Reshaping a Nanobody Against Flavobacterium TonB

The target is the energy transducer TonB from Flavobacterium, or possibly one domain of it. The site is a patch of beta strands and neighboring loops that offers hydrophobic side chains, polar and acidic groups, and exposed backbone.

Target sequence: MKKTVLIIFLIIANYSFSQDQSVKLSLPNPSEVIYTSNQVTFPPKFKGGKNALGAFIKRNFNVKVYKKGEILVAFIVEKDGKLSEVGVLEDAGKGTADEAIRVMNNSPKWKPGILNGNPVRVQFSITIPVSPN

Starting nanobody: QVQLVETGGGLVQAGGSLRLSCVASGGTFRIFAMGWFRQAPGKERDFVAGIIWADGSTYYQDSVKGRFTISRDNAKNTVYLQMNSLKPEDTAVYYCKALISDRSSGRFGDDVWGRGTLVTVSS

A model of the two together, with the target as the first chain:
Amino acid sequence: MKKTVLIIFLIIANYSFSQDQSVKLSLPNPSEVIYTSNQVTFPPKFKGGKNALGAFIKRNFNVKVYKKGEILVAFIVEKDGKLSEVGVLEDAGKGTADEAIRVMNNSPKWKPGILNGNPVRVQFSITIPVSPN
Amino acid sequence: QVQLVETGGGLVQAGGSLRLSCVASGGTFRIFAMGWFRQAPGKERDFVAGIIWADGSTYYQDSVKGRFTISRDNAKNTVYLQMNSLKPEDTAVYYCKALISDRSSGRFGDDVWGRGTLVTVSS
């Protein structure tokens, strides 16, 4: 049986002892719930913003691209900032979906989404523009 | 095991309309995105339209913008493709695709495809 994880001020609450009135015994469902960006106080962000994300992808994307296009990638930003469930809805030709998945699976940790002061799992998507190389 | 079933294909005259449906079913799952692809004879499968499940954001291949509309019914786990002003070059087998998460651990970003539905647009 799976239990939902408390929404809590994790690190400070554990050190402070009296941080959380909703407490570990009153389990909201934070660990299995996946939010959208419009449901959270602060959405997840790649550290350094869109320009840094673009640079990371450009530096690591290594497959032949035959025509200009976009790759639509969806994933979960986990509470610890890792990405999970990385998938591609629209690819840009042979091999580009697999390469996008590989690159995103090797992403540095993101800043996680925050809801009421707590990191939460957030569903996110990006488009990756590509050009012939 | 999640399955996708497309319906709504058929023969239609140029300028006509068709509405495709794709229902996702089978087990416990969460849909992250769904979309439509098409494959004309002798060609590679091409993206047509997509929708992000959570916020309803839509994406279209340039050649169908303004003619095709993707939409969803979250309660029915169903995606639709309304195809208007159909042209002979729209003739293809149309496939539904879903990005899902299921409870079978170890399946990240799994692609699920339907079996396709044929759309024929005659002059």
């Amino acid at each position: 049986m799976k239990k939902t994880v408390l929404i809590i001020f994790l690190i400070i609450a554990n050190y402070s002892f009296s941080q959380d009135q909703s407490v570990k015994l009153s389990l909201p469902n934070p660990s299995e719930v996946i939010y959208t960006s419009n449901q959270v106080t602060f959405p997840p962000k790649f550290k350094g913003g869109k320009n840094a994300l673009g640079a990371f992808i450009k530096r690591n994307f290594n497959v032949k691209v035959y025509k200009k296009g976009e790759i639509l990638v969806a994933f979960i930003v986990e509470k610890d900032g890792k990405l999970s469930e990385v998938g591609v809805l629209e690819d840009a030709g042979k091999g580009t979906a697999d390469e996008a998945i590989r690159v995103m699976n090797n992403s540095p940790k993101w800043k996680p989404g925050i809801l009421n002061g707590n990191p939460v799992r957030v569903q996110f998507s990006i488009t990756i523009p590509v050009s012939p190389n | 095991q999640v399955q996708l079933v497309e319906t709504g294909g058929g023969l239609v005259q140029a300028g006509g309309s068709l509405r495709l449906s794709c229902v996702a079913s089978g087990g416990t799952f969460r849909i992250f995105a769904m979309g439509w692809f098409r494959q004309a004879p002798g060609k590679e499968r091409d993206f047509v339209a997509g929708i992000i499940w959570a916020d309803g954001s839509t994406y279209y291949q340039d050649s169908v913008k303004g003619r095709f509309t993707i939409s969803r019914d979250n309660a029915k786990n169903t995606v639709y493709l309304q195809m208007n002003s159909l042209k002979p070059e729209d003739t293809a087998v149309y496939y539904c695709k879903a990005l899902i998460s299921d409870r079978s651990s170890g399946r990240f970003g799994d692609d699920v495809w339907g079996r396709g539905t044929l759309v024929t647009v005659s002059s």

Numbering runs sequentially along each chain and follows no antibody scheme. Every structure and binding outcome here is computed, and none is measured.

At the start, the binder's CDR3 lies along target residues E85 to L89, CDR1 reaches I34, I76, E85, L89 and Q123, and CDR2 meets T36, L72 and T127. Each trial modifies the best design so far, called the incumbent, and is compared with it.

Trial 1 makes G109->N in CDR3, where the glycine only grazes target E85 and G87. If the binder takes on this substitution, its predicted engagement with the target is enhanced. The asparagine rests against target E85 and V86 and hydrogen bonds to the V86 backbone, so its amide probably supplies an anchor that glycine cannot. N109 is carried forward.

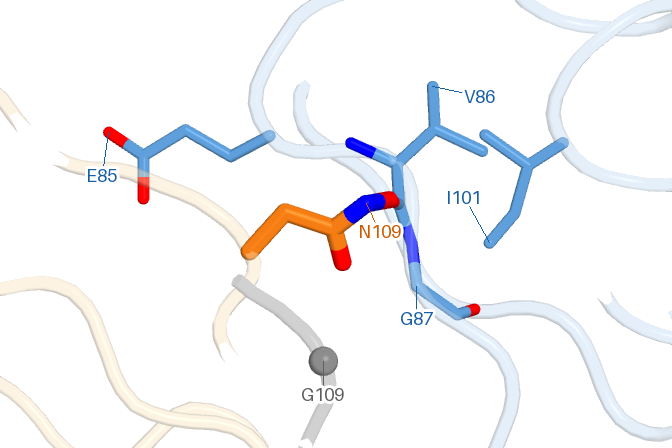
G109->N is shown with the old residue in gray, the new side chain in orange, and target E85, V86, G87 and I101 in blue. Only one of the repeated predictions is pictured each time, with dashes for its possible hydrogen bonds; the text follows the consensus of the predictions, so the two can differ.

Trial 2 combines M34->D, I52->T and N109->V. Binder M34 brushes target L89, I52 brushes target Q123 and S125, and N109 bonds to the target backbone. This variant is expected to lose affinity. The binder shifts, with T52 hydrogen bonding to target S125 and F32 reaching target A74, but V109 finds no lasting partner. Losing the amide may outweigh these gains, though the substitutions cannot be separated. The incumbent stays.

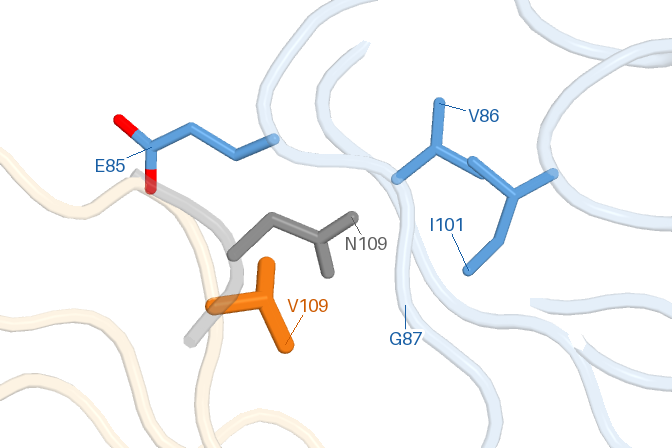
N109->V is shown beside target E85, V86, G87 and I101.

Trial 3 makes N109->Y alone, again replacing the contact with target E85 and V86. Under this substitution, modelled binding is far worse, and the binder cannot be placed reliably. The position plausibly suits a compact amide better than a bulky ring. N109 remains.

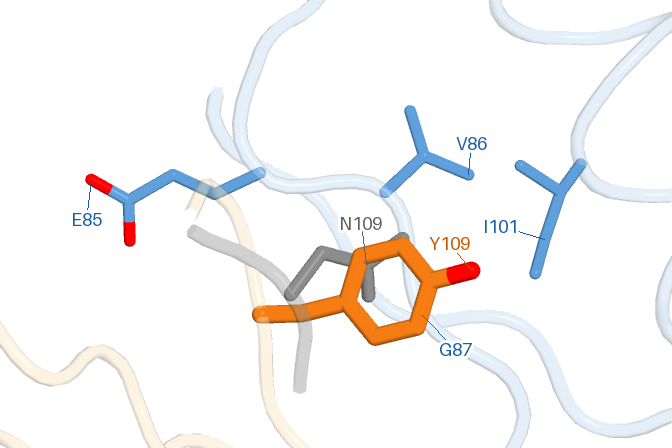
N109->Y is shown beside target E85, V86, G87 and I101.

Trial 4 pairs R30->T in CDR1 with A54->G in CDR2. The arginine lies against target I34 and the alanine against target T36. If the binder adopts both, its engagement is predicted to improve. T30 makes no persistent contact, while the G54 backbone hydrogen bonds to target Q123. Binder F32 gives up its own backbone bond to that glutamine, and F108 loosens from target E85. Glycine may let CDR2 approach more closely, but the credit belongs to the pair, and both are kept.

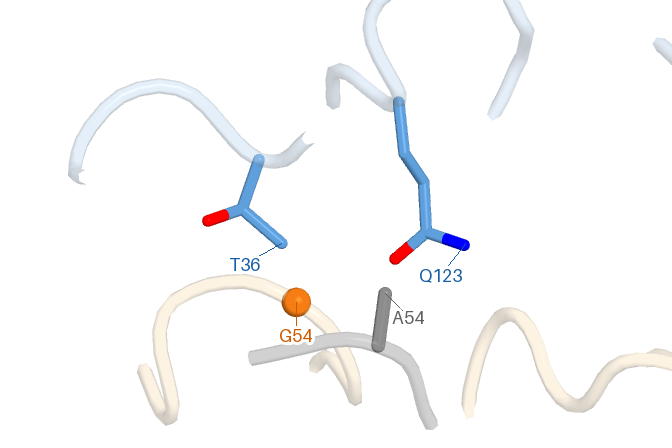
A54->G is shown with target T36 and Q123.

Trial 5 introduces A33->Y, I52->Y and N109->R, at positions that touch target L89, S125 and E85, respectively. The variant is predicted to lose much of its affinity, and no dependable complex emerges. Enlarging a side chain in every CDR at once may crowd the interface. The incumbent stays.

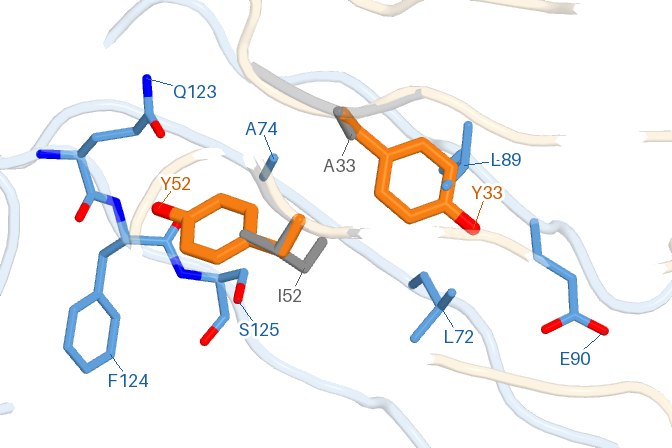
I52->Y and A33->Y are laid onto the earlier pose, near target residues including L72, L89 and S125.

Trial 6 makes D110->L in CDR3, where the aspartate has no lasting target contact. Under this substitution, computed binding is essentially unaffected. Leucine finds no steady partner either, which may explain the tolerance. Elsewhere, binder I31 and N109 gain hydrogen bonds to target Q123 and V86, and F108 settles against target E85, without evident benefit. D110 is retained.

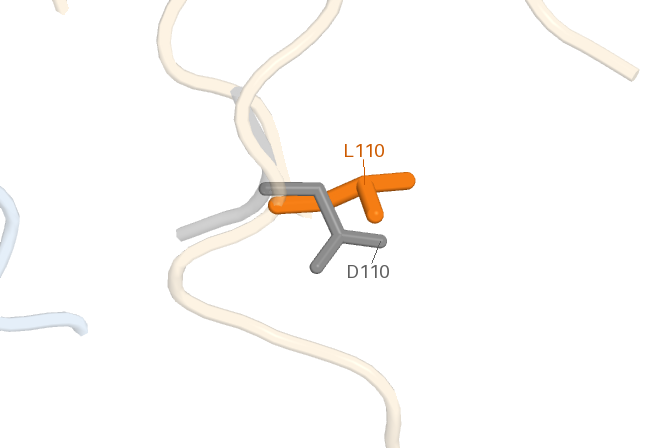
D110->L is shown with no target residue near enough to draw.

Trial 7 makes A33->S in CDR1, where the alanine sits against target L89. If the binder takes on this serine, its predicted engagement is severely impaired. There is no trustworthy pose to explain so large an effect, although burying a hydroxyl beside a leucine could be costly. A33 stays.

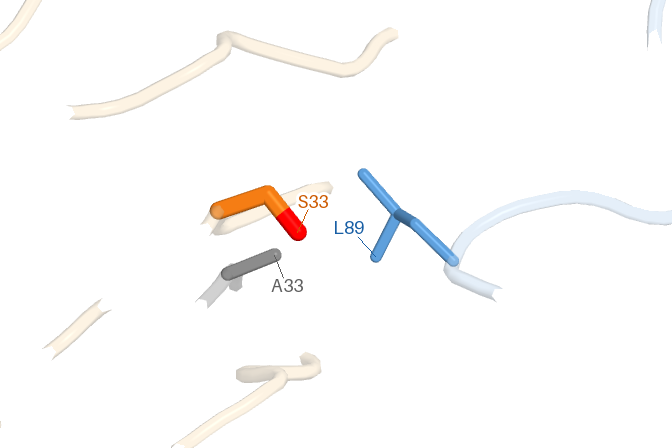
A33->S is shown beside target L89.

Trial 8 combines G35->I in CDR1 with G54->Y. Binder G35 lightly touches target L89, and the G54 backbone bonds to target Q123. The variant is expected to suffer a large loss of affinity, and its placement is uncertain. One or both of the bulky replacements may lack room. Neither is kept.

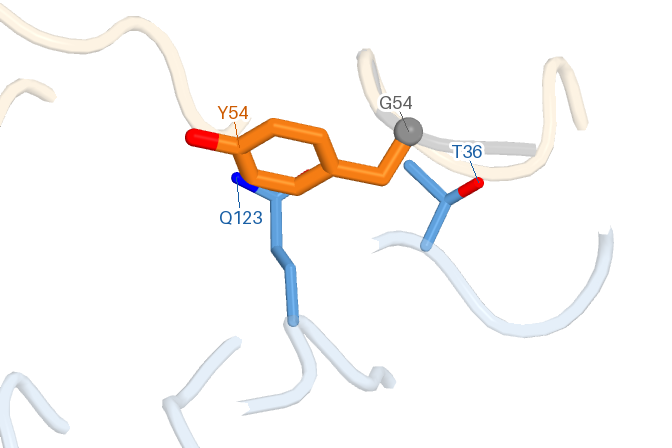
G54->Y is laid onto the earlier pose, with target T36 and Q123.

Trial 9 makes F108->L in CDR3, where the ring only skims target E85. Under this substitution, predicted binding is about the same. The leucine lies along target E85, V86 and G87, and its backbone hydrogen bonds to E85. An aromatic ring therefore seems dispensable at this stage, and added contacts need not improve a design. The incumbent keeps F108.

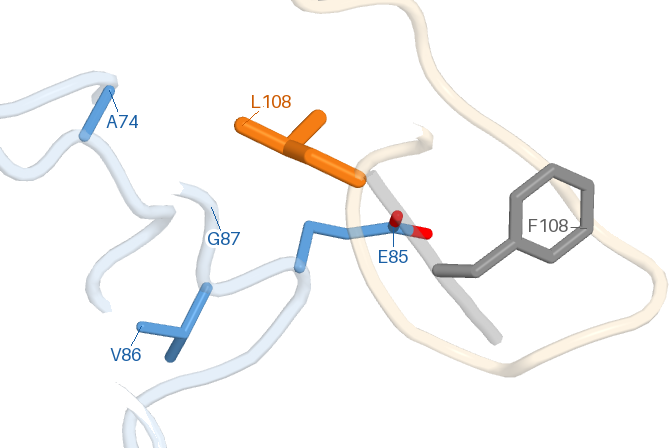
F108->L is shown with target A74, E85, V86 and G87.

Trial 10 makes F32->R in CDR1, replacing a ring that rests on target I76, E85 and Q123. If the binder takes on the arginine, its modelled engagement is enhanced. R32 still lies against target I76 and E85 and now hydrogen bonds to the backbone of A74 and E85. The binder shifts, losing the A33 contact with target L89 and the G54 bond to target Q123. A long, positive hydrogen bond donor probably suits these carbonyls and the nearby acid better than phenylalanine does. R32 is carried forward.

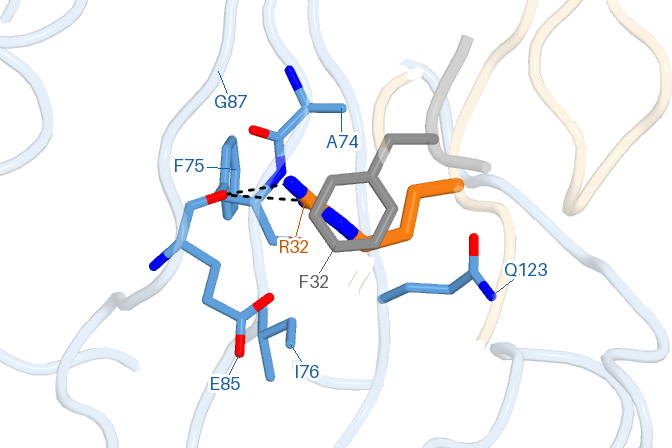
F32->R is shown among target residues including A74, I76, E85 and Q123.

Trial 11 combines T30->S, G54->Q and, in CDR3, S101->T. Binder T30 grazes target Q123, G54 grazes target T36 and Q123, and S101 hydrogen bonds to target E85. This variant is predicted to gain affinity. S30 has no stable contact, Q54 fits against target T36 and Q123, and T101 adds packing to its bond with target E85.

The pose moves again. Binder D55 meets target T36, D110 meets target G87, and Y59 bonds to target S125, while R32 loses its packing on target I76 and E85 and its bond to the E85 backbone. A closer fit along CDR2 and CDR3 may account for the gain. All three substitutions enter the incumbent.

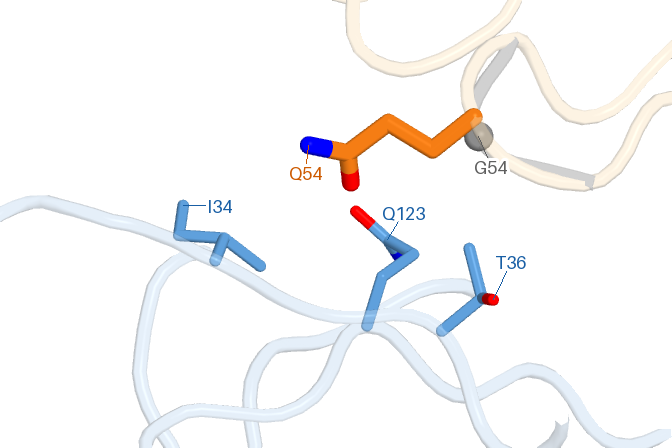
G54->Q is shown with target I34, T36 and Q123, with the old binder laid onto the new pose.

Trial 12 makes the reversion T101->S, at the threonine that both bonds to and presses against target E85. Under this substitution, computed binding is worse. Serine keeps the hydrogen bond but loses the packing. Binder A33 regains target L89, but D110 loses its contact with target G87 and a bond to the V88 backbone. The threonine methyl group apparently helps seat CDR3, and T101 stays.

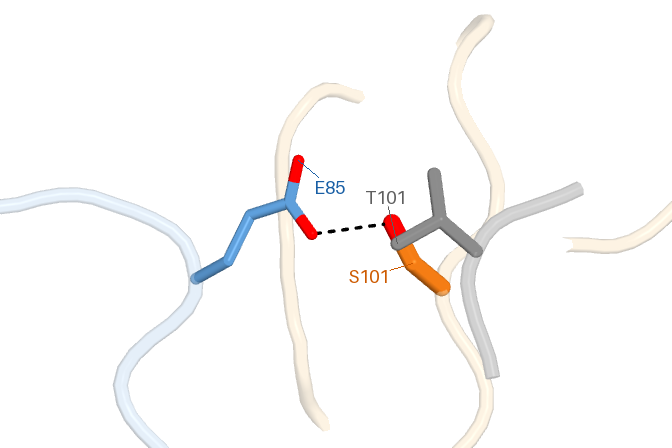
T101->S is shown beside target E85.

Trial 13 joins G35->M to the CDR3 substitutions K97->N and L99->I. Binder G35 brushes target L89, K97 hydrogen bonds to the backbone of target V88, and L99 covers target G87, V88 and L89. If the binder adopts all three, its engagement is expected to be greatly impaired. No reliable pose results. Asparagine may be too short to replace the lysine, and the other changes may disturb the fit around target L89. The incumbent stays.

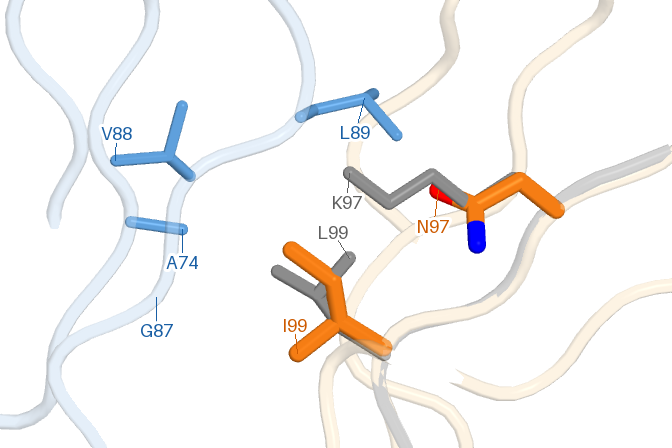
L99->I and K97->N are laid onto the earlier pose, with target A74, G87, V88 and L89.

Trial 14 pairs K97->F with F108->Y. The lysine bonds to the backbone of target V88, and the phenylalanine now lies along target E85, V86 and G87. The variant's predicted affinity falls sharply, leaving its placement unresolved. A phenyl ring cannot make the lysine's hydrogen bond, which is one plausible cause, though the new hydroxyl at position 108 may also interfere. Neither is kept.

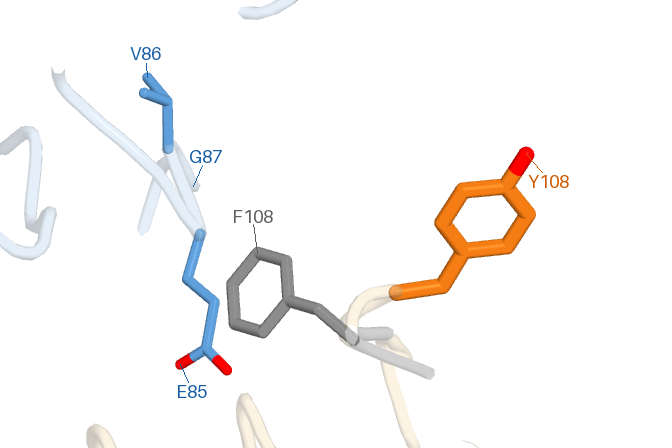
F108->Y is laid onto the earlier pose, with target E85, V86 and G87.

Trial 15 combines D55->N in CDR2 with F108->N. The aspartate touches target T36, and the ring covers target E85 to G87. Under these substitutions, modelled binding is far worse, with no credible pose. Since leucine is tolerated at position 108 in an earlier incumbent, lost hydrophobic bulk is a reasonable suspect, but removing the charge at position 55 could matter too. The incumbent stays.

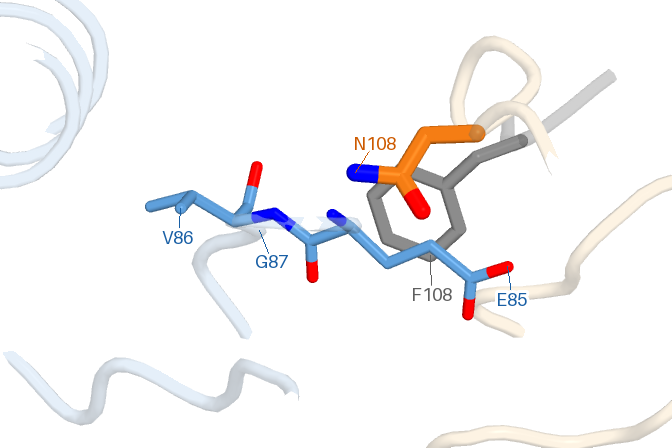
F108->N is laid onto the earlier pose, with target E85, V86 and G87.

The best design overall comes from trial 11 and differs from the start by R30->S, F32->R, A54->Q, S101->T and G109->N. Its interface is modelled with confidence, and it is predicted to bind far better than the starting nanobody.

Final sequence: QVQLVETGGGLVQAGGSLRLSCVASGGTFSIRAMGWFRQAPGKERDFVAGIIWQDGSTYYQDSVKGRFTISRDNAKNTVYLQMNSLKPEDTAVYYCKALITDRSSGRFNDDVWGRGTLVTVSS

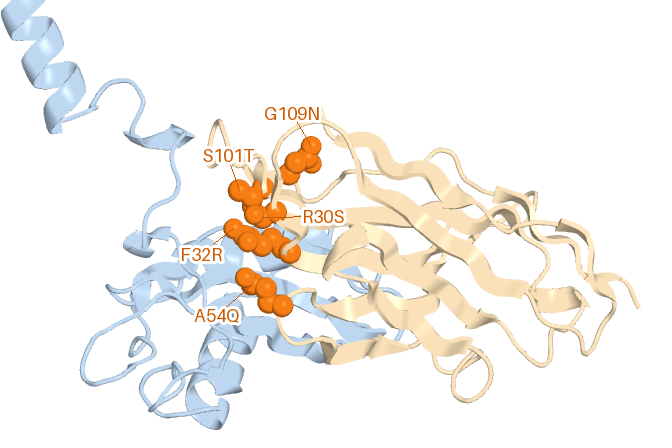
The final complex is shown with the target in pale blue, the binder in pale orange, and side chains that differ from the start as orange spheres.

The predictions favor a binder that grips target residues E85 to L89, backbone included. Target E85 is best served by arginine at binder position 32, which forms a salt bridge in the final model, and by threonine at 101, which both bonds and packs. Binder K97 and D110 hydrogen bond to the backbone of target V88, while L99 and a hydrophobic residue at 108 cover the surrounding stretch. Asparagine is the preferred residue among those tried at 109, although the final contacts do not show why.

Beyond this stretch, the favored design sets Q54 and D55 against target T36, I52 against target Q123 and S125, and framework F47 against target E90. Binder Y59 covers target L72 and T127 and bonds to S125. The predictions disfavor serine at binder positions 33 and 101 and tyrosine at 109. Less certainly, because these changes come only in combinations, they argue against enlarging binder A33 or G35, replacing K97, or making position 108 polar.